Nanobody design against a P27 family phage terminase small subunit

The starting design is a 113-residue nanobody (VHH) modelled against a mostly helical surface of the P27 family phage terminase small subunit from an unclassified Pseudarthrobacter. The target sequence may represent one domain of the protein. However plausible they look, all structures and binding effects here are computed, not measured.

Target: MTKVRAPSGLNARGKAFWALITEGFELDSAELEVLKEACRTLDEIDALKAAADEHGPMVKGSTGQLVVNPALLEVRQARAAFERMVKALALPSEDDEHQTAAERSISEDASKAAQARWGKRASGG

Starting design: DVQLQASGGGSVQAGGSLRLSCVASQNIFQFVITGWYRQVPGSQRERVALIFRRKISYAGSVEGRFTISRDNAKNSIYLQMNNLKPEDSAVYYCRAVDDDDYWGQGTQVTVSS

Folding the sequences together gives this model.
């Protein structure tokens, strides 16, 4: 049993993402903090998408004028934040950097014997 | 909108090998959690292998026999399956997860004894 406890207050999507990452990978404390925020952001994205679906792309503003649903605008921001957090989780650690400075693909050498788990990293962009 | 297309399944005798491929309609695999799941009828999909940038994880039942890889230039991930067993028979699905959750349509793997 290798689970790390999920933060309180996560909804279905955040819990699923937490489980996906923590059950498949070992994370240090700094990575776990970023993961917590990423999971909360996924739940926020889901809530914003649900609000947009319920009310449509245009809603009435404070003076009755038709405006873009603010939830759609905020989804864009939340997606950008989530992408940054996932990239931060994926950045090489100091160990990875010293071991993998030459590669542009997923390195088999990112960890112990797990690198010998036959994963040959495809070229990175 | 991202579409995933899985292929490479088929029938093979126990001990044999297959290589699955999954191609994405856009270049997304380098920035997401991605990998393979499998499902036997009547059961939930189970994780087989995941890639998260430089980290790779395998289910214990396939570790040492299966190898996941990613080719970002071809927008593809692969699953090399060696020493196949009848219990590996399932529909295999590729998955990519960012702020959305994308699944391929699946490819059938059948291993006969």
């Amino acid at each position: 049993m290798t689970k790390v406890r999920a933060p309180s207050g996560l909804n279905a999507r955040g819990k699923a993402f937490w489980a996906l990452i923590t059950e498949g990978f070992e994370l240090d404390s700094a990575e776990l903090e970023v993961l917590k925020e990423a999971c909360r952001t996924l739940d926020e994205i889901d809530a914003l998408k649900a609000a947009a679906d319920e009310h449509g792309p245009m809603v009435k503003g404070s003076t009755g004028q038709l405006v873009v649903n603010p939830a759609l605008l905020e989804v864009r921001q939340a997606r950008a934040a989530f992408e940054r957090m996932v990239k931060a989780l994926a950045l090489p650690s100091e160990d990875d950097e010293h071991q993998t400075a030459a590669e542009r693909s997923i390195s088999e050498d990112a960890s112990k014997a797990a690198q010998a788990r036959w994963g040959k990293r495809a070229s990175g962009g | 909108d991202v579409q995933l297309q899985a292929s490479g399944g088929g029938s093979v005798q126990a001990g044999g090998s297959l290589r699955l491929s999954c191609v994405a309609s856009q270049n997304i695999f380098q920035f997401v959690i991605t990998g393979w799941y499998r499902q036997v009828p009547g059961s939930q999909r189970e994780r087989v292998a995941l890639i998260f940038r430089r980290k790779i994880s395998y289910a214990g039942s396939v570790e040492g026999r299966f190898t996941i890889s990613r080719d970002n230039a071809k927008n593809s991930i692969y699953l090399q399956m060696n020493n196949l067993k009848p219990e590996d028979s399932a529909v295999y699905y590729c998955r990519a997860v960012d702020d959305d959750d994308y699944w391929g349509q699946g490819t059938q793997v059948t291993v006969s004894s």

Numbering runs sequentially along each chain, without an antibody scheme. In the starting pose, the binder's I33 (CDR1), L50 and F52 (CDR2) and V97 (CDR3) cover a hydrophobic patch formed by the target's F17, L20, I21, F25, V86, L89 and A90. Around it, the binder's F31 rests on target K87, R53 on target A90, and S57 hydrogen-bonds to the backbone of target G24. Salt bridges join the binder's K55, D99 and D100 to the target's E31, R79 and K49, respectively. The backbones of binder D98 and D99 hydrogen-bond to target R13.

Round 1. With D99->Y in CDR3, predicted binding is improved. The aspartate lies against the target's R79 and F82. Tyrosine keeps that packing and extends it to target E83 as the pose shifts, but gives up the R79 salt bridge and the backbone hydrogen bond to R13. A broad ring may suit this mix of aromatic and long charged side chains better than a small acid does. This becomes the working design.

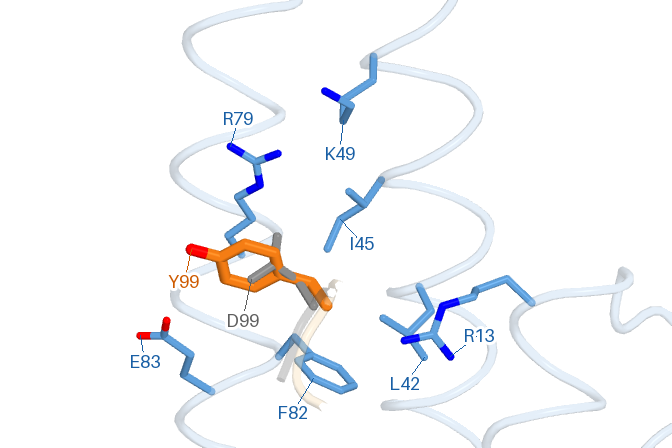
D99->Y near target R13, R79, F82 and E83, with the old side chain in gray, the new one in orange and target residues in blue. Each close-up shows one of several predicted models, with close polar atoms joined by dashes; the description keeps to bonds found in a majority of the models.

Round 2. D101->G, also in CDR3, underperforms in silico and is discarded. D101 only grazes target R13, and glycine makes no lasting contact. The pose moves and the binder's D98 loses its backbone hydrogen bond to R13, so the aspartate may help hold the loop in shape.

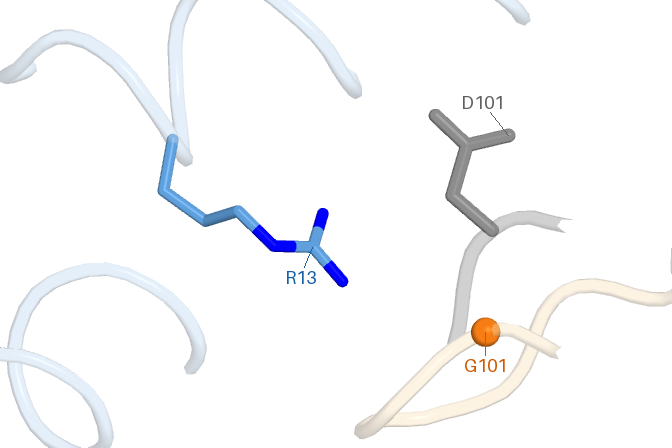
D101->G beside target R13.

Round 3. L50->T + Y99->N comes out behind in the prediction and is not kept. Leucine packs against the target's L20 and F25, whereas threonine just brushes F25. Asparagine hydrogen-bonds to target R79 and lies against it, but loses F82 and E83. The shifted binder gains scattered contacts with target I21, V86 and I106, while its I33 leaves target F17 and its K55 salt bridge breaks. Both mutations remove nonpolar surface, and either could be responsible.

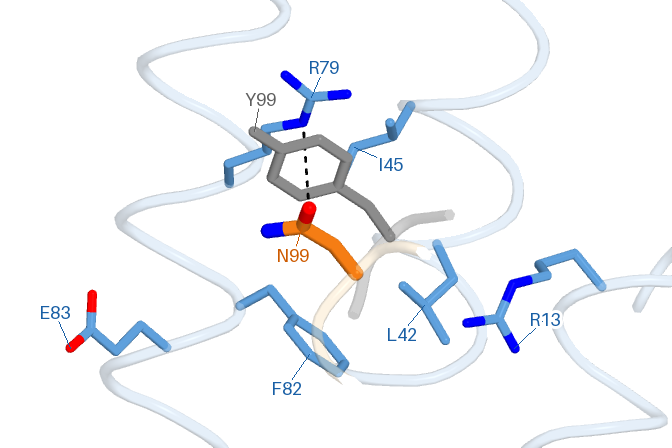
Y99->N near target R79, F82 and E83.

Round 4. R54->E in CDR2 outperforms the working design in silico and is carried forward. Arginine makes only glancing contact with the target's S93, D96 and Q99, and glutamate is equally peripheral beside A90 and P92. These contacts do not explain the gain. It may come from the shift in pose, which returns the binder's F52 to target I21.

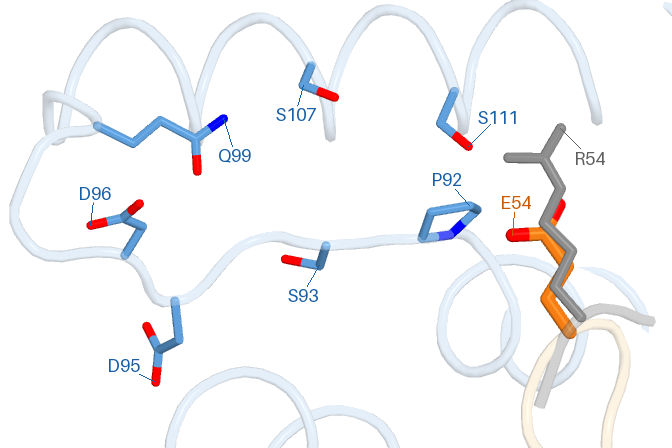
R54->E near target P92, S93, D96 and Q99.

Round 5. I51->T + D100->Y greatly reduces predicted binding and is dropped. Before and after, position 51 in CDR2 skims target F25, while position 100 in CDR3, no longer in its starting salt bridge, skims target R13 and R79. In the new pose the binder's Y99 loses target E83 but gains packing on I45 and a backbone hydrogen bond to R13. Such small changes leave the size of the loss unexplained.

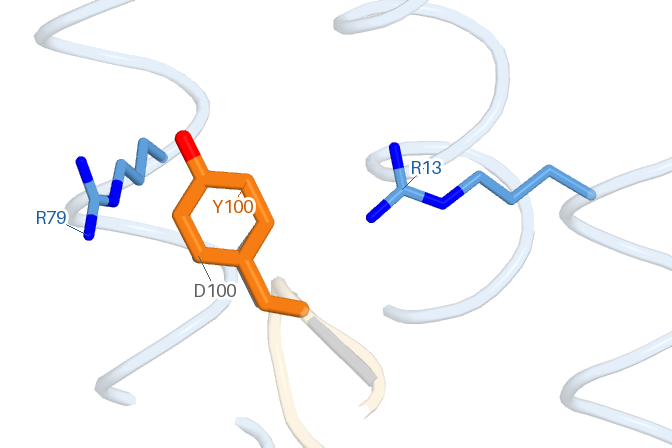
D100->Y near target R13 and R79, with the old binder overlaid on the new pose.

Round 6. K55->R in CDR2 leaves predicted binding essentially unchanged, and lysine stays. Both residues lie against target F25 and form a salt bridge with target E31. A long side chain with a positive tip appears to serve in either form.

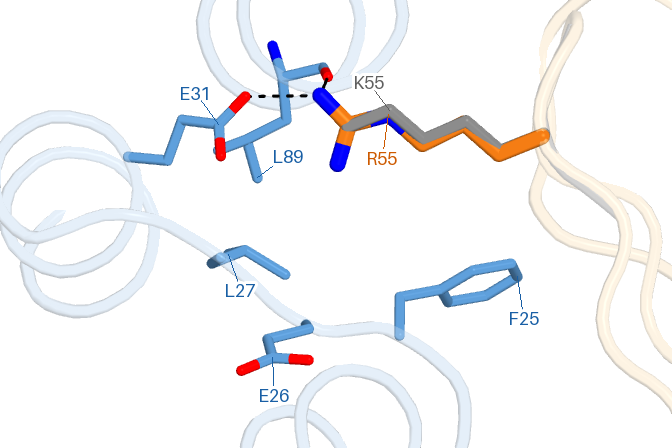
K55->R near target F25, E31 and L89, with the old binder overlaid on the new pose.

Round 7. F52->Y + Y99->P falls far behind in the prediction and is rejected. Beforehand, F52 packs against the target's I21, F25, V86 and L89, and Y99 against R79, F82 and E83. The variant has no reliable pose from which to read contacts. A hydroxyl may be costly in the hydrophobic patch, and proline both removes the aromatic ring and constrains CDR3, but their effects cannot be separated.

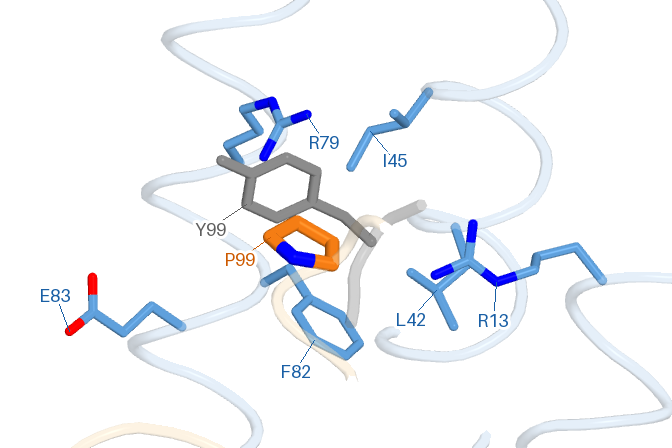
Y99->P with target R13, R79, F82 and E83.

Round 8. F52->I + Y99->E + D100->Y underperforms by a wide margin in silico, so the working design stands. Isoleucine reaches the target's F25 and A90 but loses I21, V86 and L89. Glutamate keeps target R79 and F82 and makes a backbone hydrogen bond to R13, but leaves E83. Y100 hydrogen-bonds to target R79, while the binder's D98 loses its bond to R13 as the pose moves. The new polar contacts may be poor compensation for the lost aromatic packing.

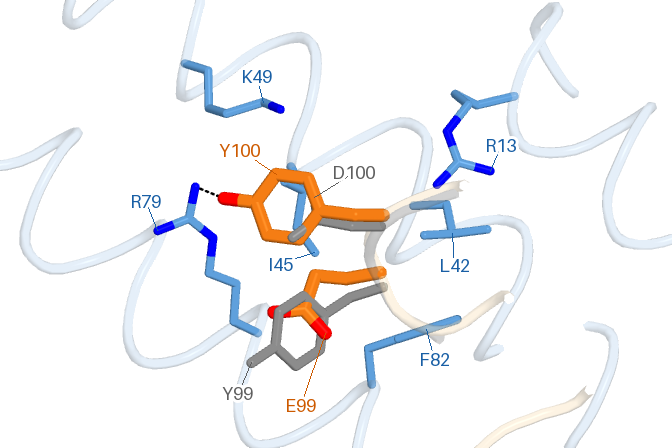
Y99->E + D100->Y near target R13, K49, R79 and F82, with the old binder overlaid on the new pose.

Round 9. After D100->L, predicted binding is about the same, and aspartate is retained. The pose shifts, and light contact with the target's R13 and R79 becomes light contact with R13 alone. The negative charge seems dispensable at this edge of the interface.

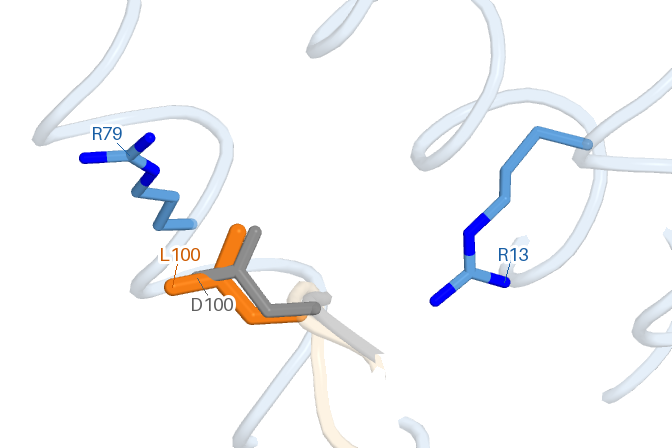
D100->L beside target R13 and R79.

Round 10. E54->D + D100->Y comes out far behind in the prediction and is set aside. Position 54 stays marginal, now near the target's P92 and Q115, and Y100 gains a hydrogen bond to target K49. In the shifted pose, the binder's Y99 makes a backbone hydrogen bond to target R13 but comes off F82 and E83. Every variant with Y100 so far fares badly and loses packing between position 99 and target E83. This suggests a bulky neighbor disturbs the loop, although D100->Y is not tested alone.

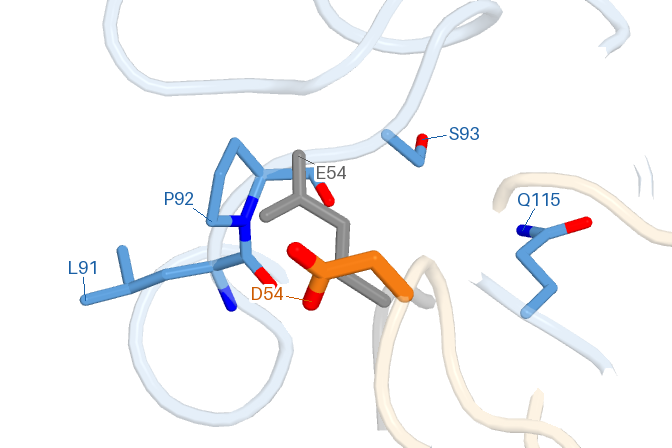
E54->D near target L91, P92, S93 and Q115, with the old binder overlaid on the new pose.

Round 11. D101->Y reduces predicted binding and is not adopted. Where aspartate grazes target R13, tyrosine packs against it and forms a hydrogen bond. The pose shifts, and the binder's Y99 also gains a backbone bond to R13. The added contacts do not account for the outcome, but with glycine also behind, aspartate may matter for loop conformation or charge.

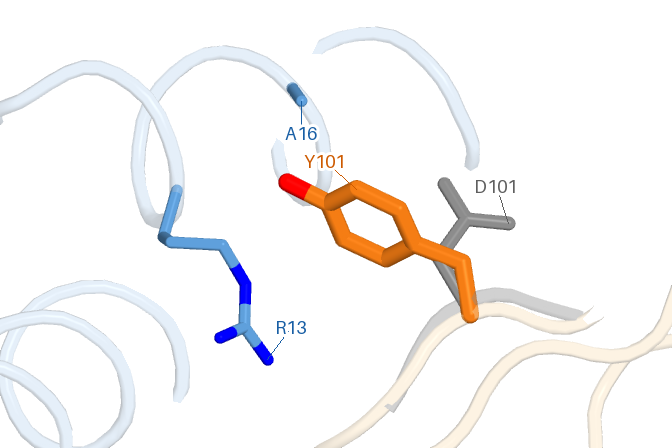
D101->Y near target R13 and A16, with the old binder overlaid on the new pose.

Round 12. With E54->D + V97->E + Y99->P, predicted binding is sharply reduced, and none of the mutations is kept. No trustworthy pose emerges. E54 is peripheral, but V97 normally covers the target's F17 and L20, where a charge would probably be unwelcome. Proline again replaces the ring that lies on target R79, F82 and E83. No single cause is isolated.

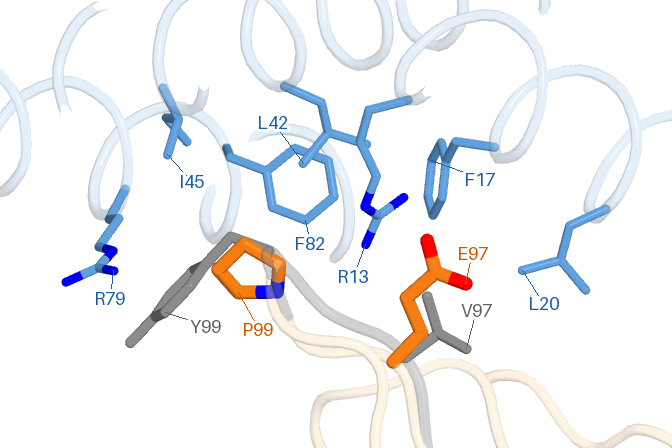
V97->E + Y99->P near target F17, L20, R79 and F82, with the variant overlaid on the earlier design's pose.

Round 13. I33->K + I56->V + D101->E heavily underperforms in silico and is discarded. Again the model cannot place the binder with confidence. In the working design, I33 packs against the target's F17, L20 and I21, while I56 and D101 only skim target F25 and R13. Lysine facing a hydrophobic patch is the likeliest problem, though the two conservative mutations may contribute.

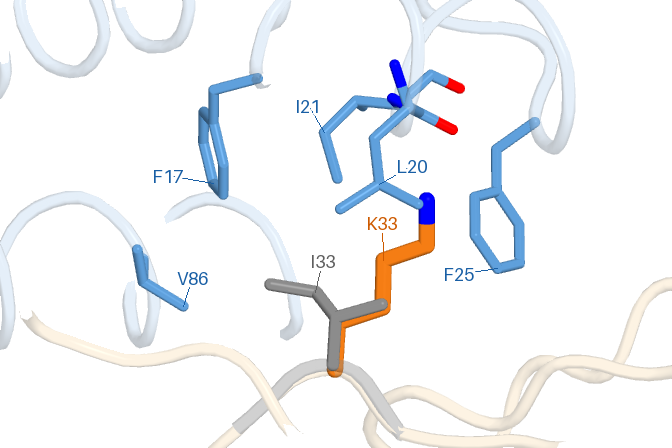
I33->K near target F17, L20 and I21, with the variant overlaid on the earlier design's pose.

Round 14. V32->L + R53->G + D98->N comes out ahead in the prediction and becomes the working design. In CDR1, V32 has no stable contact, whereas the longer leucine reaches the target's E83, V86 and K87. Glycine gives up most of R53's contact with target A90. Asparagine, lightly touching target F82, loses the backbone bond to R13 but removes a negative charge close to target E83. With the pose shift, the binder's K55 hydrogen-bonds to the backbone of target L89, and its R95 packs on target L20. Added packing and relieved repulsion are both plausible, but the credit belongs to the set.

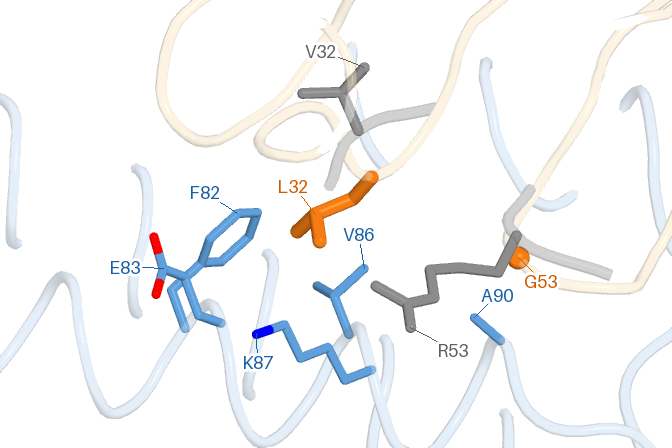
V32->L + R53->G near target E83, V86, K87 and A90, with the old binder overlaid on the new pose.

Round 15. R95->E + V97->A in CDR3 causes a large reduction in predicted binding and is rejected. R95 lies on target L20 and V97 on F17 and L20, and neither shorter replacement holds a contact. As the pose moves, the binder's I33 loses target L20 and I21, and its framework R47 loses a hydrogen bond to the backbone of target E23. Uncovering the hydrophobic patch probably explains much of the loss.

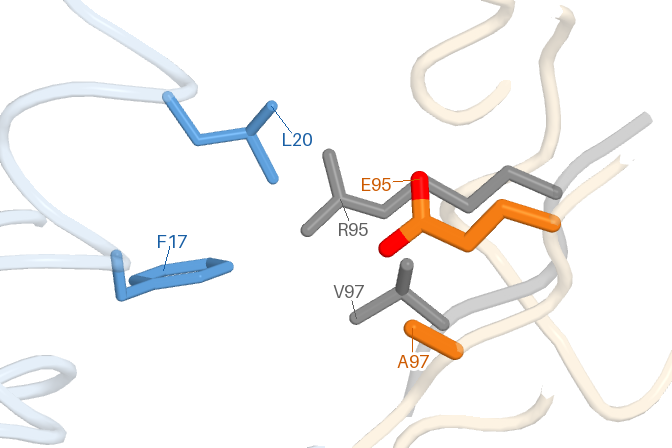
R95->E + V97->A beside target F17 and L20.

Round 16. V97->L underperforms in silico, so valine stays. Leucine keeps target F17 but loses L20. In the altered pose, the binder's R95 also leaves L20, and its R47 loses contact with target E23 and G24. The site seems to need valine's compact shape as well as its hydrophobicity.

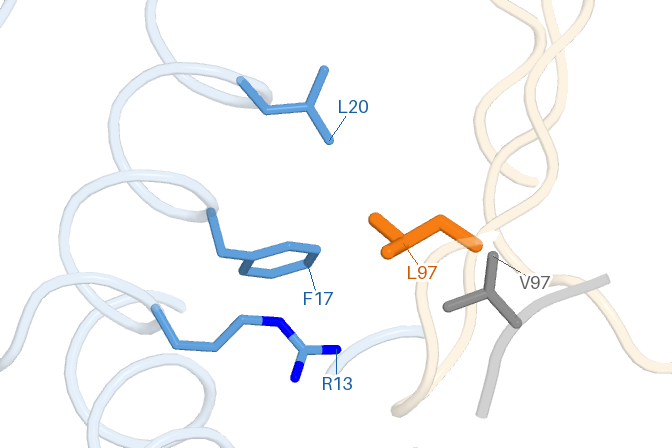
V97->L near target R13, F17 and L20.

Round 17. I33->V + K55->R improves predicted binding, and both are carried forward. Valine keeps target L20 but gives up F17 and I21. Arginine preserves lysine's contacts with target F25, E31 and the L89 backbone. The binder resettles with its F31 against the target's K87, A90 and L91, while its L32 leaves V86 and K87 and its R47 loses the E23 bond. K55->R was neutral in round 6, which hints that the smaller residue at 33 allows better seating, but that test used an earlier design.

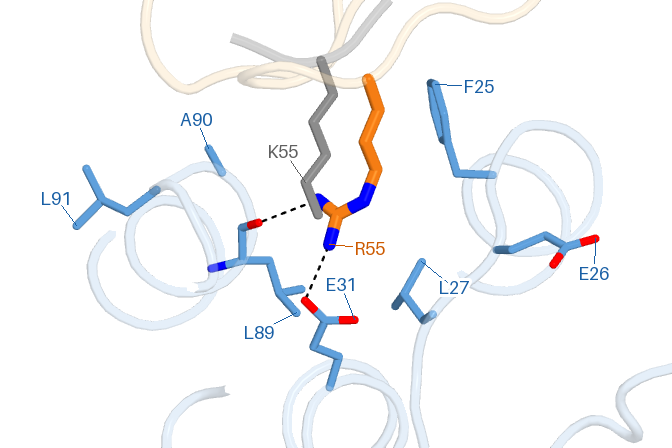
K55->R near target F25, E31 and L89.

Round 18. F52->I + N98->D + D100->G comes out behind in the prediction and is not kept. Isoleucine holds the target's F25, V86 and A90 but loses I21 and L89. N98 hydrogen-bonds to target E83 in the working design, and aspartate loses that bond. Position 100 remains marginal. The shift brings the binder's L50 onto target L20, but takes its F31 off target A90 and L91 and its Y99 off E83. Thinner packing and the restored acid may both contribute.

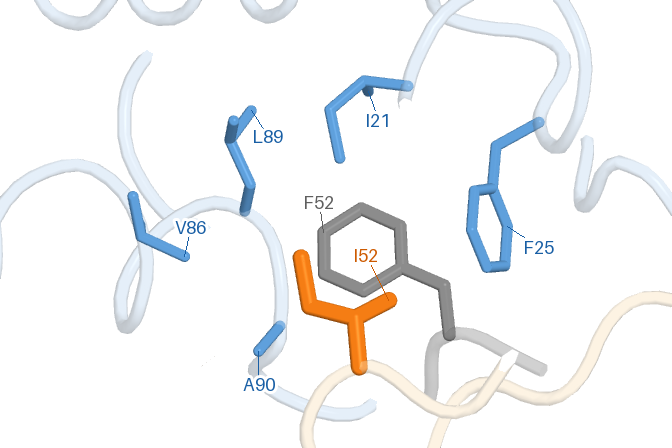
F52->I among target I21, F25, V86, L89 and A90.

The best design is that of round 17, carrying V32->L + I33->V + R53->G + R54->E + K55->R + D98->N + D99->Y. It comes out far ahead of the start in the prediction, with a confidently modelled interface.

Final design: DVQLQASGGGSVQAGGSLRLSCVASQNIFQFLVTGWYRQVPGSQRERVALIFGERISYAGSVEGRFTISRDNAKNSIYLQMNNLKPEDSAVYYCRAVNYDDYWGQGTQVTVSS

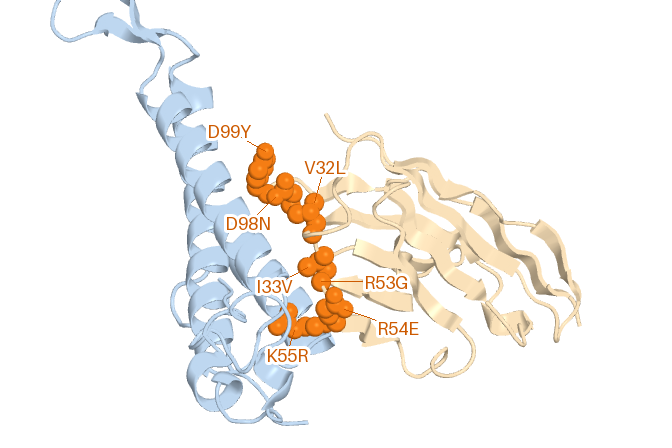
The final complex, with the target in pale blue, the binder in pale orange and side chains that differ from the start as orange spheres.

For this target, the predictions favor well-fitted nonpolar cover of the hydrophobic patch. The binder's F52 spans target I21, F25, V86, L89 and A90, supported by L50 on F25, compact valines at 33 and 97 on the F17 and L20 side, and F31 on K87, A90 and L91. Tyrosine at binder position 99 is preferred to aspartate against target R79, F82 and E83, and neutral N98 can hydrogen-bond to E83. Position 55 suits lysine or arginine for pairing with target E31, while binder S57 holds the backbone of target G24. At the margins, the predictions favor glutamate over arginine at binder position 54 and aspartate over glycine or tyrosine at 101.

They disfavor leucine at binder position 97. On the weaker evidence of combined mutations, they also argue against charges at 33 or 97, replacing F52, shrinking L50 or V97, an acid at 95 or 98, proline at 99 and tyrosine at 100. An extra hydrogen bond to target R13, K49 or R79 is not by itself a sign of better predicted binding.